The target is the PPC domain of AT-hook motif nuclear-localized protein 21 from Arabidopsis thaliana.

Target sequence: ANTLRAHILEVGSGCDVFECISTYARRRQRGICVLSGTGTVTNVSIRQPTAAGAVVTLRGTFEILSLSGSFLPPPAPPGATSLTIFLAGAQGQVVGGNVVGELMAAGPVMVMAASFTNVAYERLPLDEHEEHLQSGG

Starting binder: GVEELLRMLEESRKRQERPMYLMGAGLKDPEDEREFRRLLGVLYEAHRRAAERVRELYKEAEEANN

Predicted complex (target, then binder):
Amino acid sequence: ANTLRAHILEVGSGCDVFECISTYARRRQRGICVLSGTGTVTNVSIRQPTAAGAVVTLRGTFEILSLSGSFLPPPAPPGATSLTIFLAGAQGQVVGGNVVGELMAAGPVMVMAASFTNVAYERLPLDEHEEHLQSGG
Amino acid sequence: GVEELLRMLEESRKRQERPMYLMGAGLKDPEDEREFRRLLGVLYEAHRRAAERVRELYKEAEEANN
Repeated sequence: ANTLRAHILEVGSGCDVFECISTYARRRQRGICVLSGTGTVTNVSIRQPTAAGAVVTLRGTFEILSLSGSFLPPPAPPGATSLTIFLAGAQGQVVGGNVVGELMAAGPVMVMAASFTNVAYERLPLDEHEEHLQSGG
Repeated sequence: GVEELLRMLEESRKRQERPMYLMGAGLKDPEDEREFRRLLGVLYEAHRRAAERVRELYKEAEEANN
């Protein structure tokens, strides 16, 4: 009955939000589904959804409007961990995309998340040796 | 524009919602089911607030240009 848990995670100023959540998922051996976030971040790099897929580095401090994503602890398929953010800038500019690299907290960042029991990740087909042994049983 | 940003927000919510629903499909404990529905509510409310804030910021920018 502990398959699903709610979390409020506080990431301190100067800490990397991405790395902190990733580490939390690893230590707990649970998947983390980020539902929302509030606070401010600085010098964020994001991959925009344009045809070029360009990475833009946003200098300065930005307000988090939306934070969502998923973190799976190893072993996990490539691309299973991702974080999408929408930000408001000084003149009310809004920009969004997938976080690339660090996501540095400029002040406390509060993250609401759900965690769930980590599922087993298996790559198929099983190697010939393992499949033979399992089938022989 | 604002419509593109709002579409991106909605797509982000949908992308986040799908893995939650898939994982929630196996929940049988009423307490876990209740918590799942509450967390979905958190996601929907966060999206609603973000979309509202985006509209406010865009409207303010338009007024500043007039």

All structures and binding outcomes here are computed predictions, not measurements.

## Candidate 1

L5->Y/Q16->E ranks far worse than the starting design, which remains the parent. In the parent's first helix, L5 rests on target V94, while Q16 lies against target C33, S68 and G69 and hydrogen-bonds to the backbone of target V34 and G69. The candidate has no reliable bound position. Glutamate lacks glutamine's amide donor, a plausible cause, although the bulky tyrosine could also contribute.

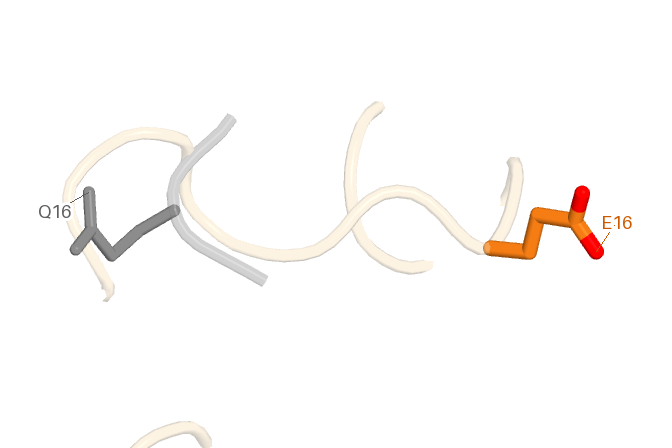
Q16->E, with the old binder overlaid on the new pose (old side chain gray, new orange); target residues, blue in other close-ups, are too distant to draw. In every panel, a dashed line is a polar contact in that particular model; only those that persist from model to model count as bonds in the text.

## Candidate 2

Predicted affinity is lower with R38->L/A46->S, both in helix 2. Binder R38 grazes target A6, whereas leucine finds no steady partner. Serine keeps A46's contact with target S36 and adds a hydrogen bond to the target L35 backbone. That bond may not repay the cost of stripping water from a hydroxyl, or losing the arginine may be the problem.

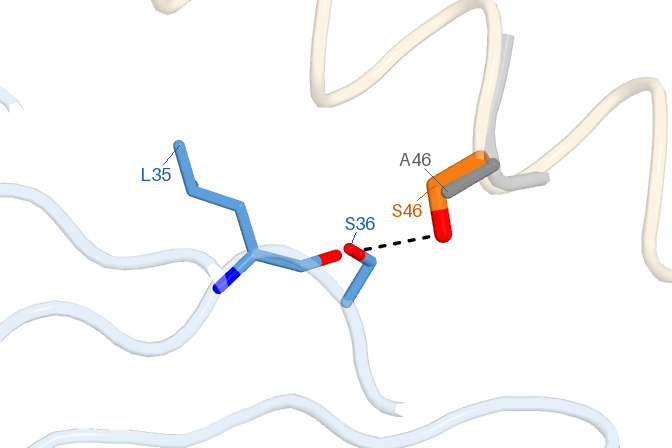
A46->S beside target L35 and S36.

## Candidate 3

L5->I/D32->W scores below the parent. Binder position 5 moves from target V94 to F86, and position 32, in helix 2, from target A1 to L4. Elsewhere, binder Q16 loses its bond to target V34, and binder V42 and A46 leave target L35 and S36. The new hydrophobic contacts may come at the expense of the central fit.

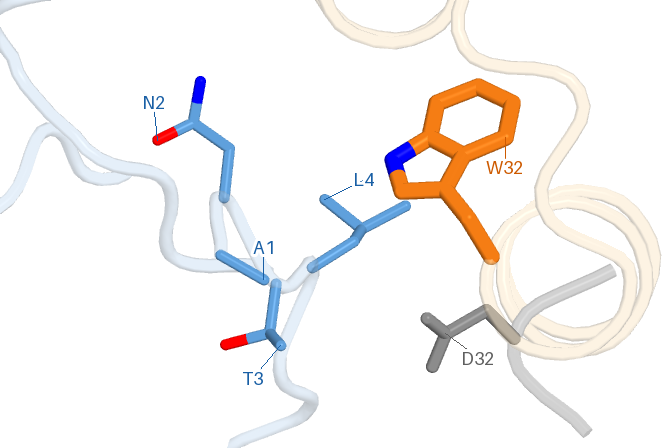
D32->W with target A1, N2, T3 and L4.

## Candidate 4

The calculation strongly disfavors P19->M. This helix 1 proline only brushes target S70, yet with methionine the binder cannot be placed with confidence. So slight a contact does not explain so large a drop.

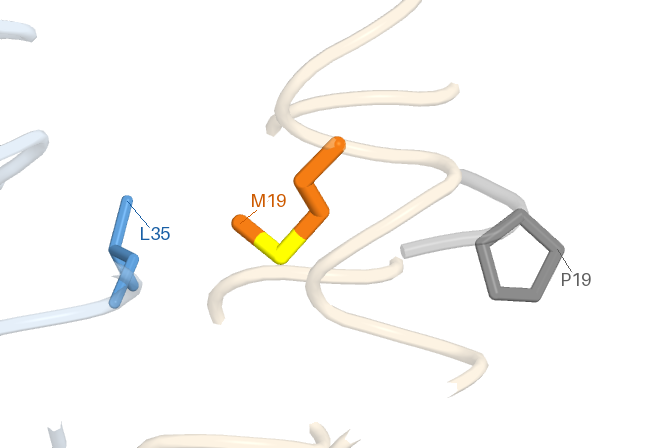
P19->M near target L35, with the old binder overlaid on the new pose.

## Candidate 5

Q16->N/L39->E is far inferior by the score, and no dependable complex emerges. Asparagine keeps the amide but is one carbon shorter, so it may not reach the target backbone at V34 and G69. Binder L39, in helix 2, normally sits among target L4, A6 and L35, a nonpolar patch that should suit a carboxylate poorly. Either substitution could be responsible.

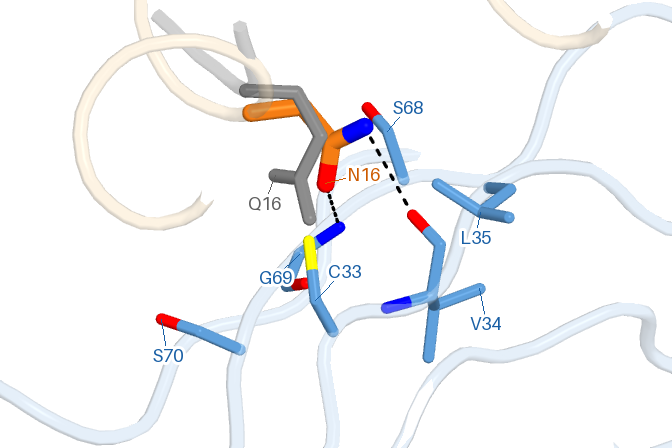
Q16->N with target C33, V34, L35, S68, G69 and S70.

## Candidate 6

With P19->V, predicted affinity is much lower. The light touch on target S70 gives way to an uncertain binding mode, as it does with methionine. Proline may shape helix 1 in a way that matters in this parent, but the contacts do not establish that.

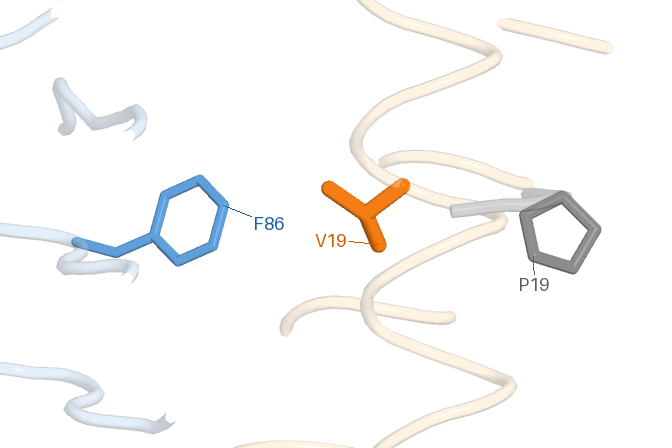
P19->V near target F86, with the old binder overlaid on the new pose.

## Candidate 7

E60->R ranks better and becomes the parent. Neither side chain, late in helix 2, holds a steady contact with the target, though binder S12 now meets target F86. The charge reversal might affect helix stability or long-range electrostatics; no direct interaction accounts for the gain.

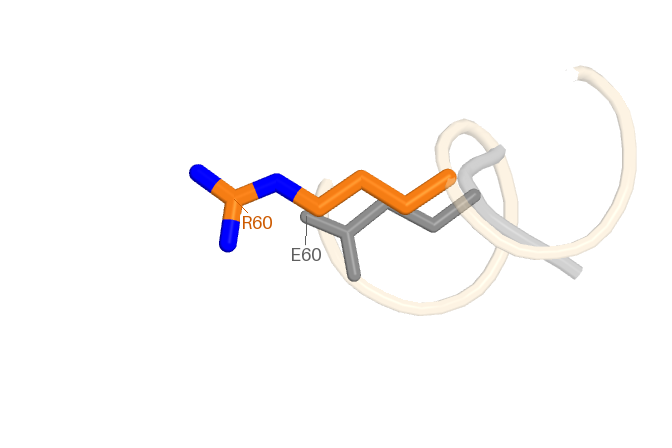
E60->R, with no target residue near enough to draw.

## Candidate 8

M8->R/K28->E scores level with the parent and is not kept. In helix 1, arginine's long stem preserves methionine's packing on target P49 and F86, and the residue adds a hydrogen bond to the target G96 backbone. Binder loop position 28 has no lasting contact either way. Losses elsewhere, including binder M20 against target C33, may offset the new bond.

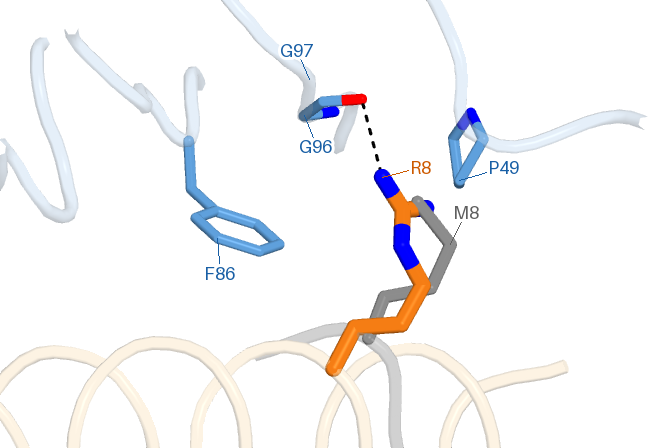
M8->R with target P49, F86, G96 and G97.

## Candidate 9

R38->I is disfavored by the calculation. Arginine's marginal contact with target A6 disappears, and binder M20 leaves target C33. Both candidates with a hydrophobic residue at 38 have now fallen behind, suggesting that this peripheral site prefers a polar or charged side chain.

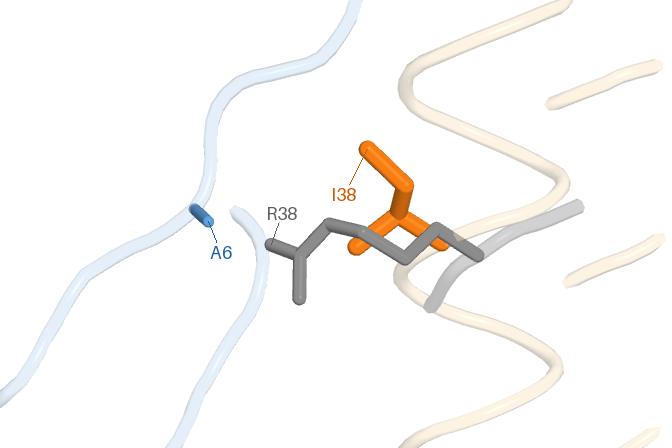
R38->I beside target A6.

## Candidate 10

Predicted affinity is higher for L5->V/K28->E, and both join E60->R in the parent. The smaller valine only skims target F86 and V94, where leucine leans on V94, and binder E28 stays off the interface. Farther along helix 1, P19 settles against target S70, and M23 gains target G31 and L72. Trimming position 5 may let the helix seat better, but that substitution is not tested alone.

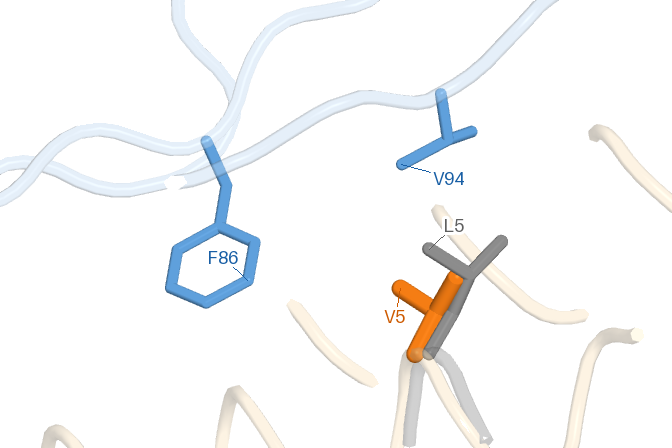
L5->V with target F86 and V94.

## Candidate 11

S12->E/M23->F ranks about the same, so the parent stands. Glutamate retains serine's hydrogen bond to target S68 and adds one to target T84. Flexible binder M23 spreads across target G31, I32, C33, L72, F116 and V119, whereas the rigid phenylalanine ring reaches only F116 and V119. The polar gain and the packing loss may cancel.

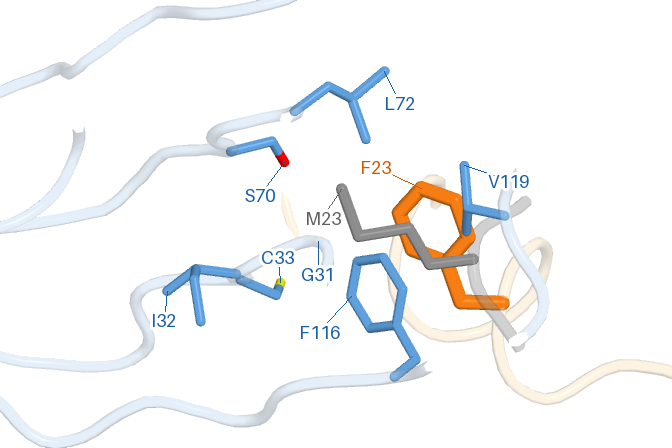
M23->F with target G31, I32, C33, S70, L72, F116 and V119.

## Candidate 12

L22->M/M23->E scores slightly below the parent. Binder position 22 makes no steady contact before or after. Glutamate at 23 touches target L4 and F116 but gives up the rest of methionine's largely nonpolar patch. A charge probably fits there less well, though the penalty is small.

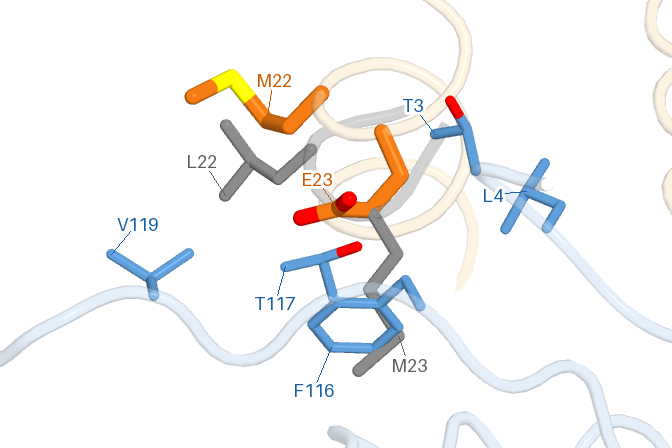
L22->M/M23->E with target T3, L4, F116, T117 and V119, the old binder overlaid on the new pose.

## Candidate 13

L9->F/L57->Y ranks far worse. In the parent, L9 in helix 1 meets target F86, and L57 in helix 2 covers target L65 and V94. With both made aromatic, no convincing bound arrangement is found. The rings may be too bulky against these target strands, but their separate effects are unknown.

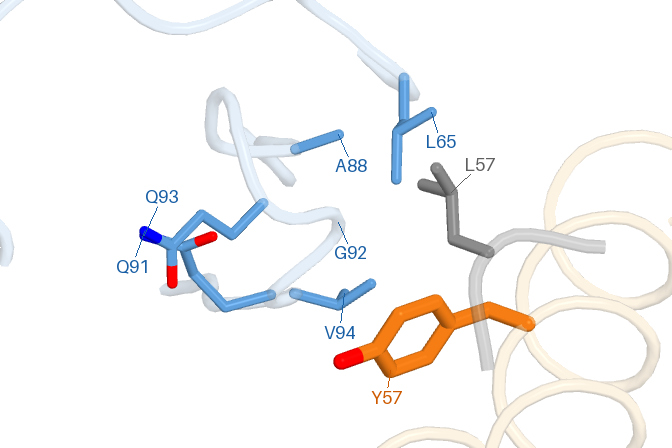
L57->Y with target L65, A88, Q91, G92, Q93 and V94.

## Candidate 14

Predicted affinity is essentially unchanged by G24->F/R53->K, which is not carried forward. In helix 2, lysine preserves arginine's salt bridge to target E63 and its packing on target L65, so either cation appears to serve. At the end of helix 1, phenylalanine engages target L4 and F116, where glycine hardly reaches F116. Neighboring binder M23 loses target G31 and C33, perhaps erasing any benefit.

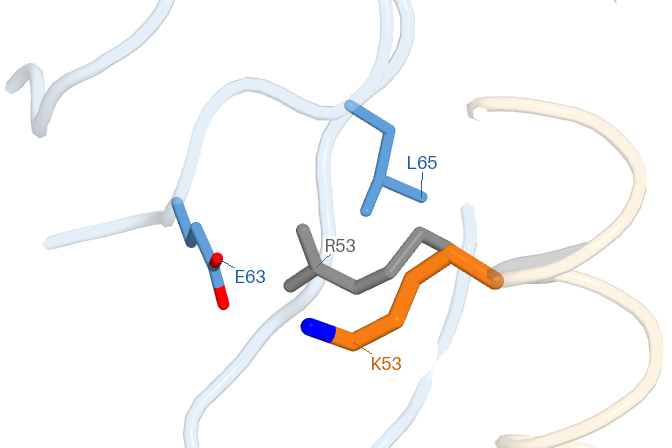
R53->K with target E63 and L65.

## Candidate 15

By the score, L9->V/Q16->L is far inferior. Valine still contacts target F86. Leucine at 16 lies against target C33, L35 and G69, but its side chain cannot form glutamine's bonds to the target backbone, and binder S12 also loses its bond to target S68. Every candidate replacing Q16 drops steeply, which points to a need for that amide at that length, although each carries a second substitution.

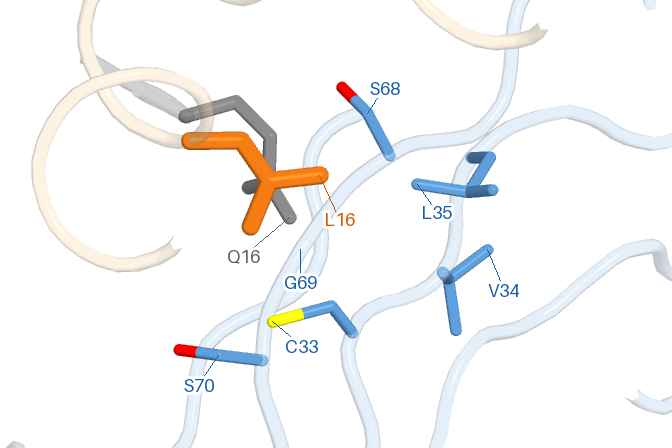
Q16->L with target C33, V34, L35, S68, G69 and S70.

## Candidate 16

M8->R/P19->M is favored by the calculation, and both substitutions are kept. Arginine again bonds to the target G96 backbone while holding target P49 and F86. Methionine at 19 keeps proline's contact with target S70 and extends to target C33, and binder M20 gains target A114 and F116.

Earlier, M8->R is part of a neutral pair, and P19->M alone is strongly disfavored in the starting design. Methionine's value therefore seems to depend on context: R8 or the inherited substitutions may position helix 1 so that it can use the longer side chain.

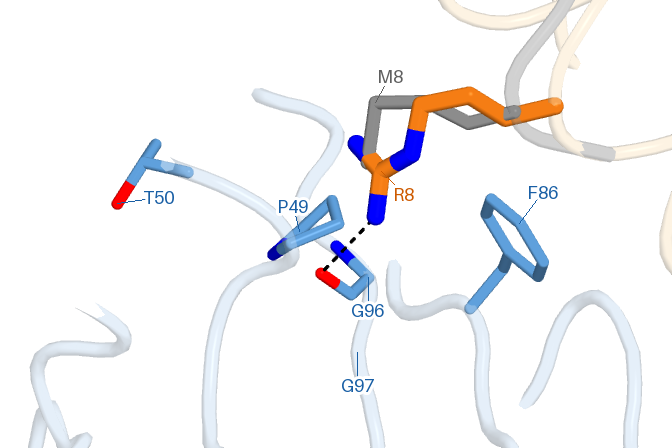
M8->R with target P49, T50, F86, G96 and G97.

## The final design and what the target wants

Candidate 16 is the best overall. It carries L5->V/M8->R/P19->M/K28->E/E60->R, ranks far better than the start and has a confidently predicted interface.

Final binder: GVEEVLRRLEESRKRQERMMYLMGAGLEDPEDEREFRRLLGVLYEAHRRAAERVRELYKRAEEANN

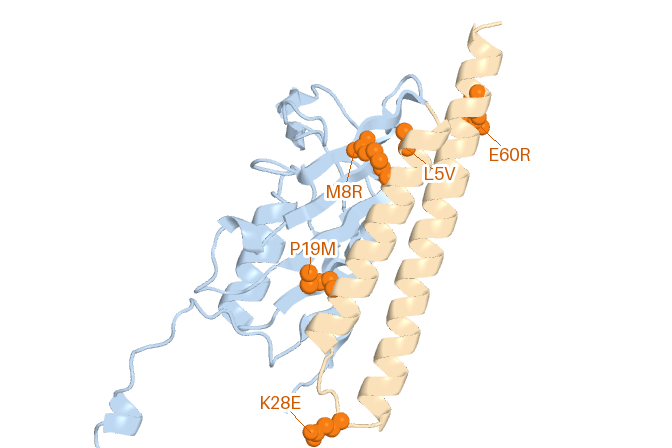
The whole final complex, with the target pale blue, the binder pale orange and side chains that differ from the start as orange spheres.

The predictions favor a few well-placed polar groups surrounded by hydrophobic packing. On helix 1, that means glutamine at 16 for the backbone of target V34 and G69, a hydrogen-bonding residue at 12 for target S68, and a long side chain at 8 over target P49 and F86. Binder L9 adds to the cover of target F86, while flexible M20 and M23, with M19 in the final context, fill the region around target C33, L35 and F116.

On helix 2, the favored designs keep aliphatic L39, V42 and L43 around target L35, a small A46 at target S36, a cation at 53 for target E63, and L57 against target L65 and V94.

The predictions argue against replacing binder Q16 or making position 38 hydrophobic. More tentatively, since the evidence comes from pairs, they disfavor a negative charge at 39 or, mildly, at 23, and aromatics at 9 and 57 together. An added contact seems to bring little when it displaces existing ones.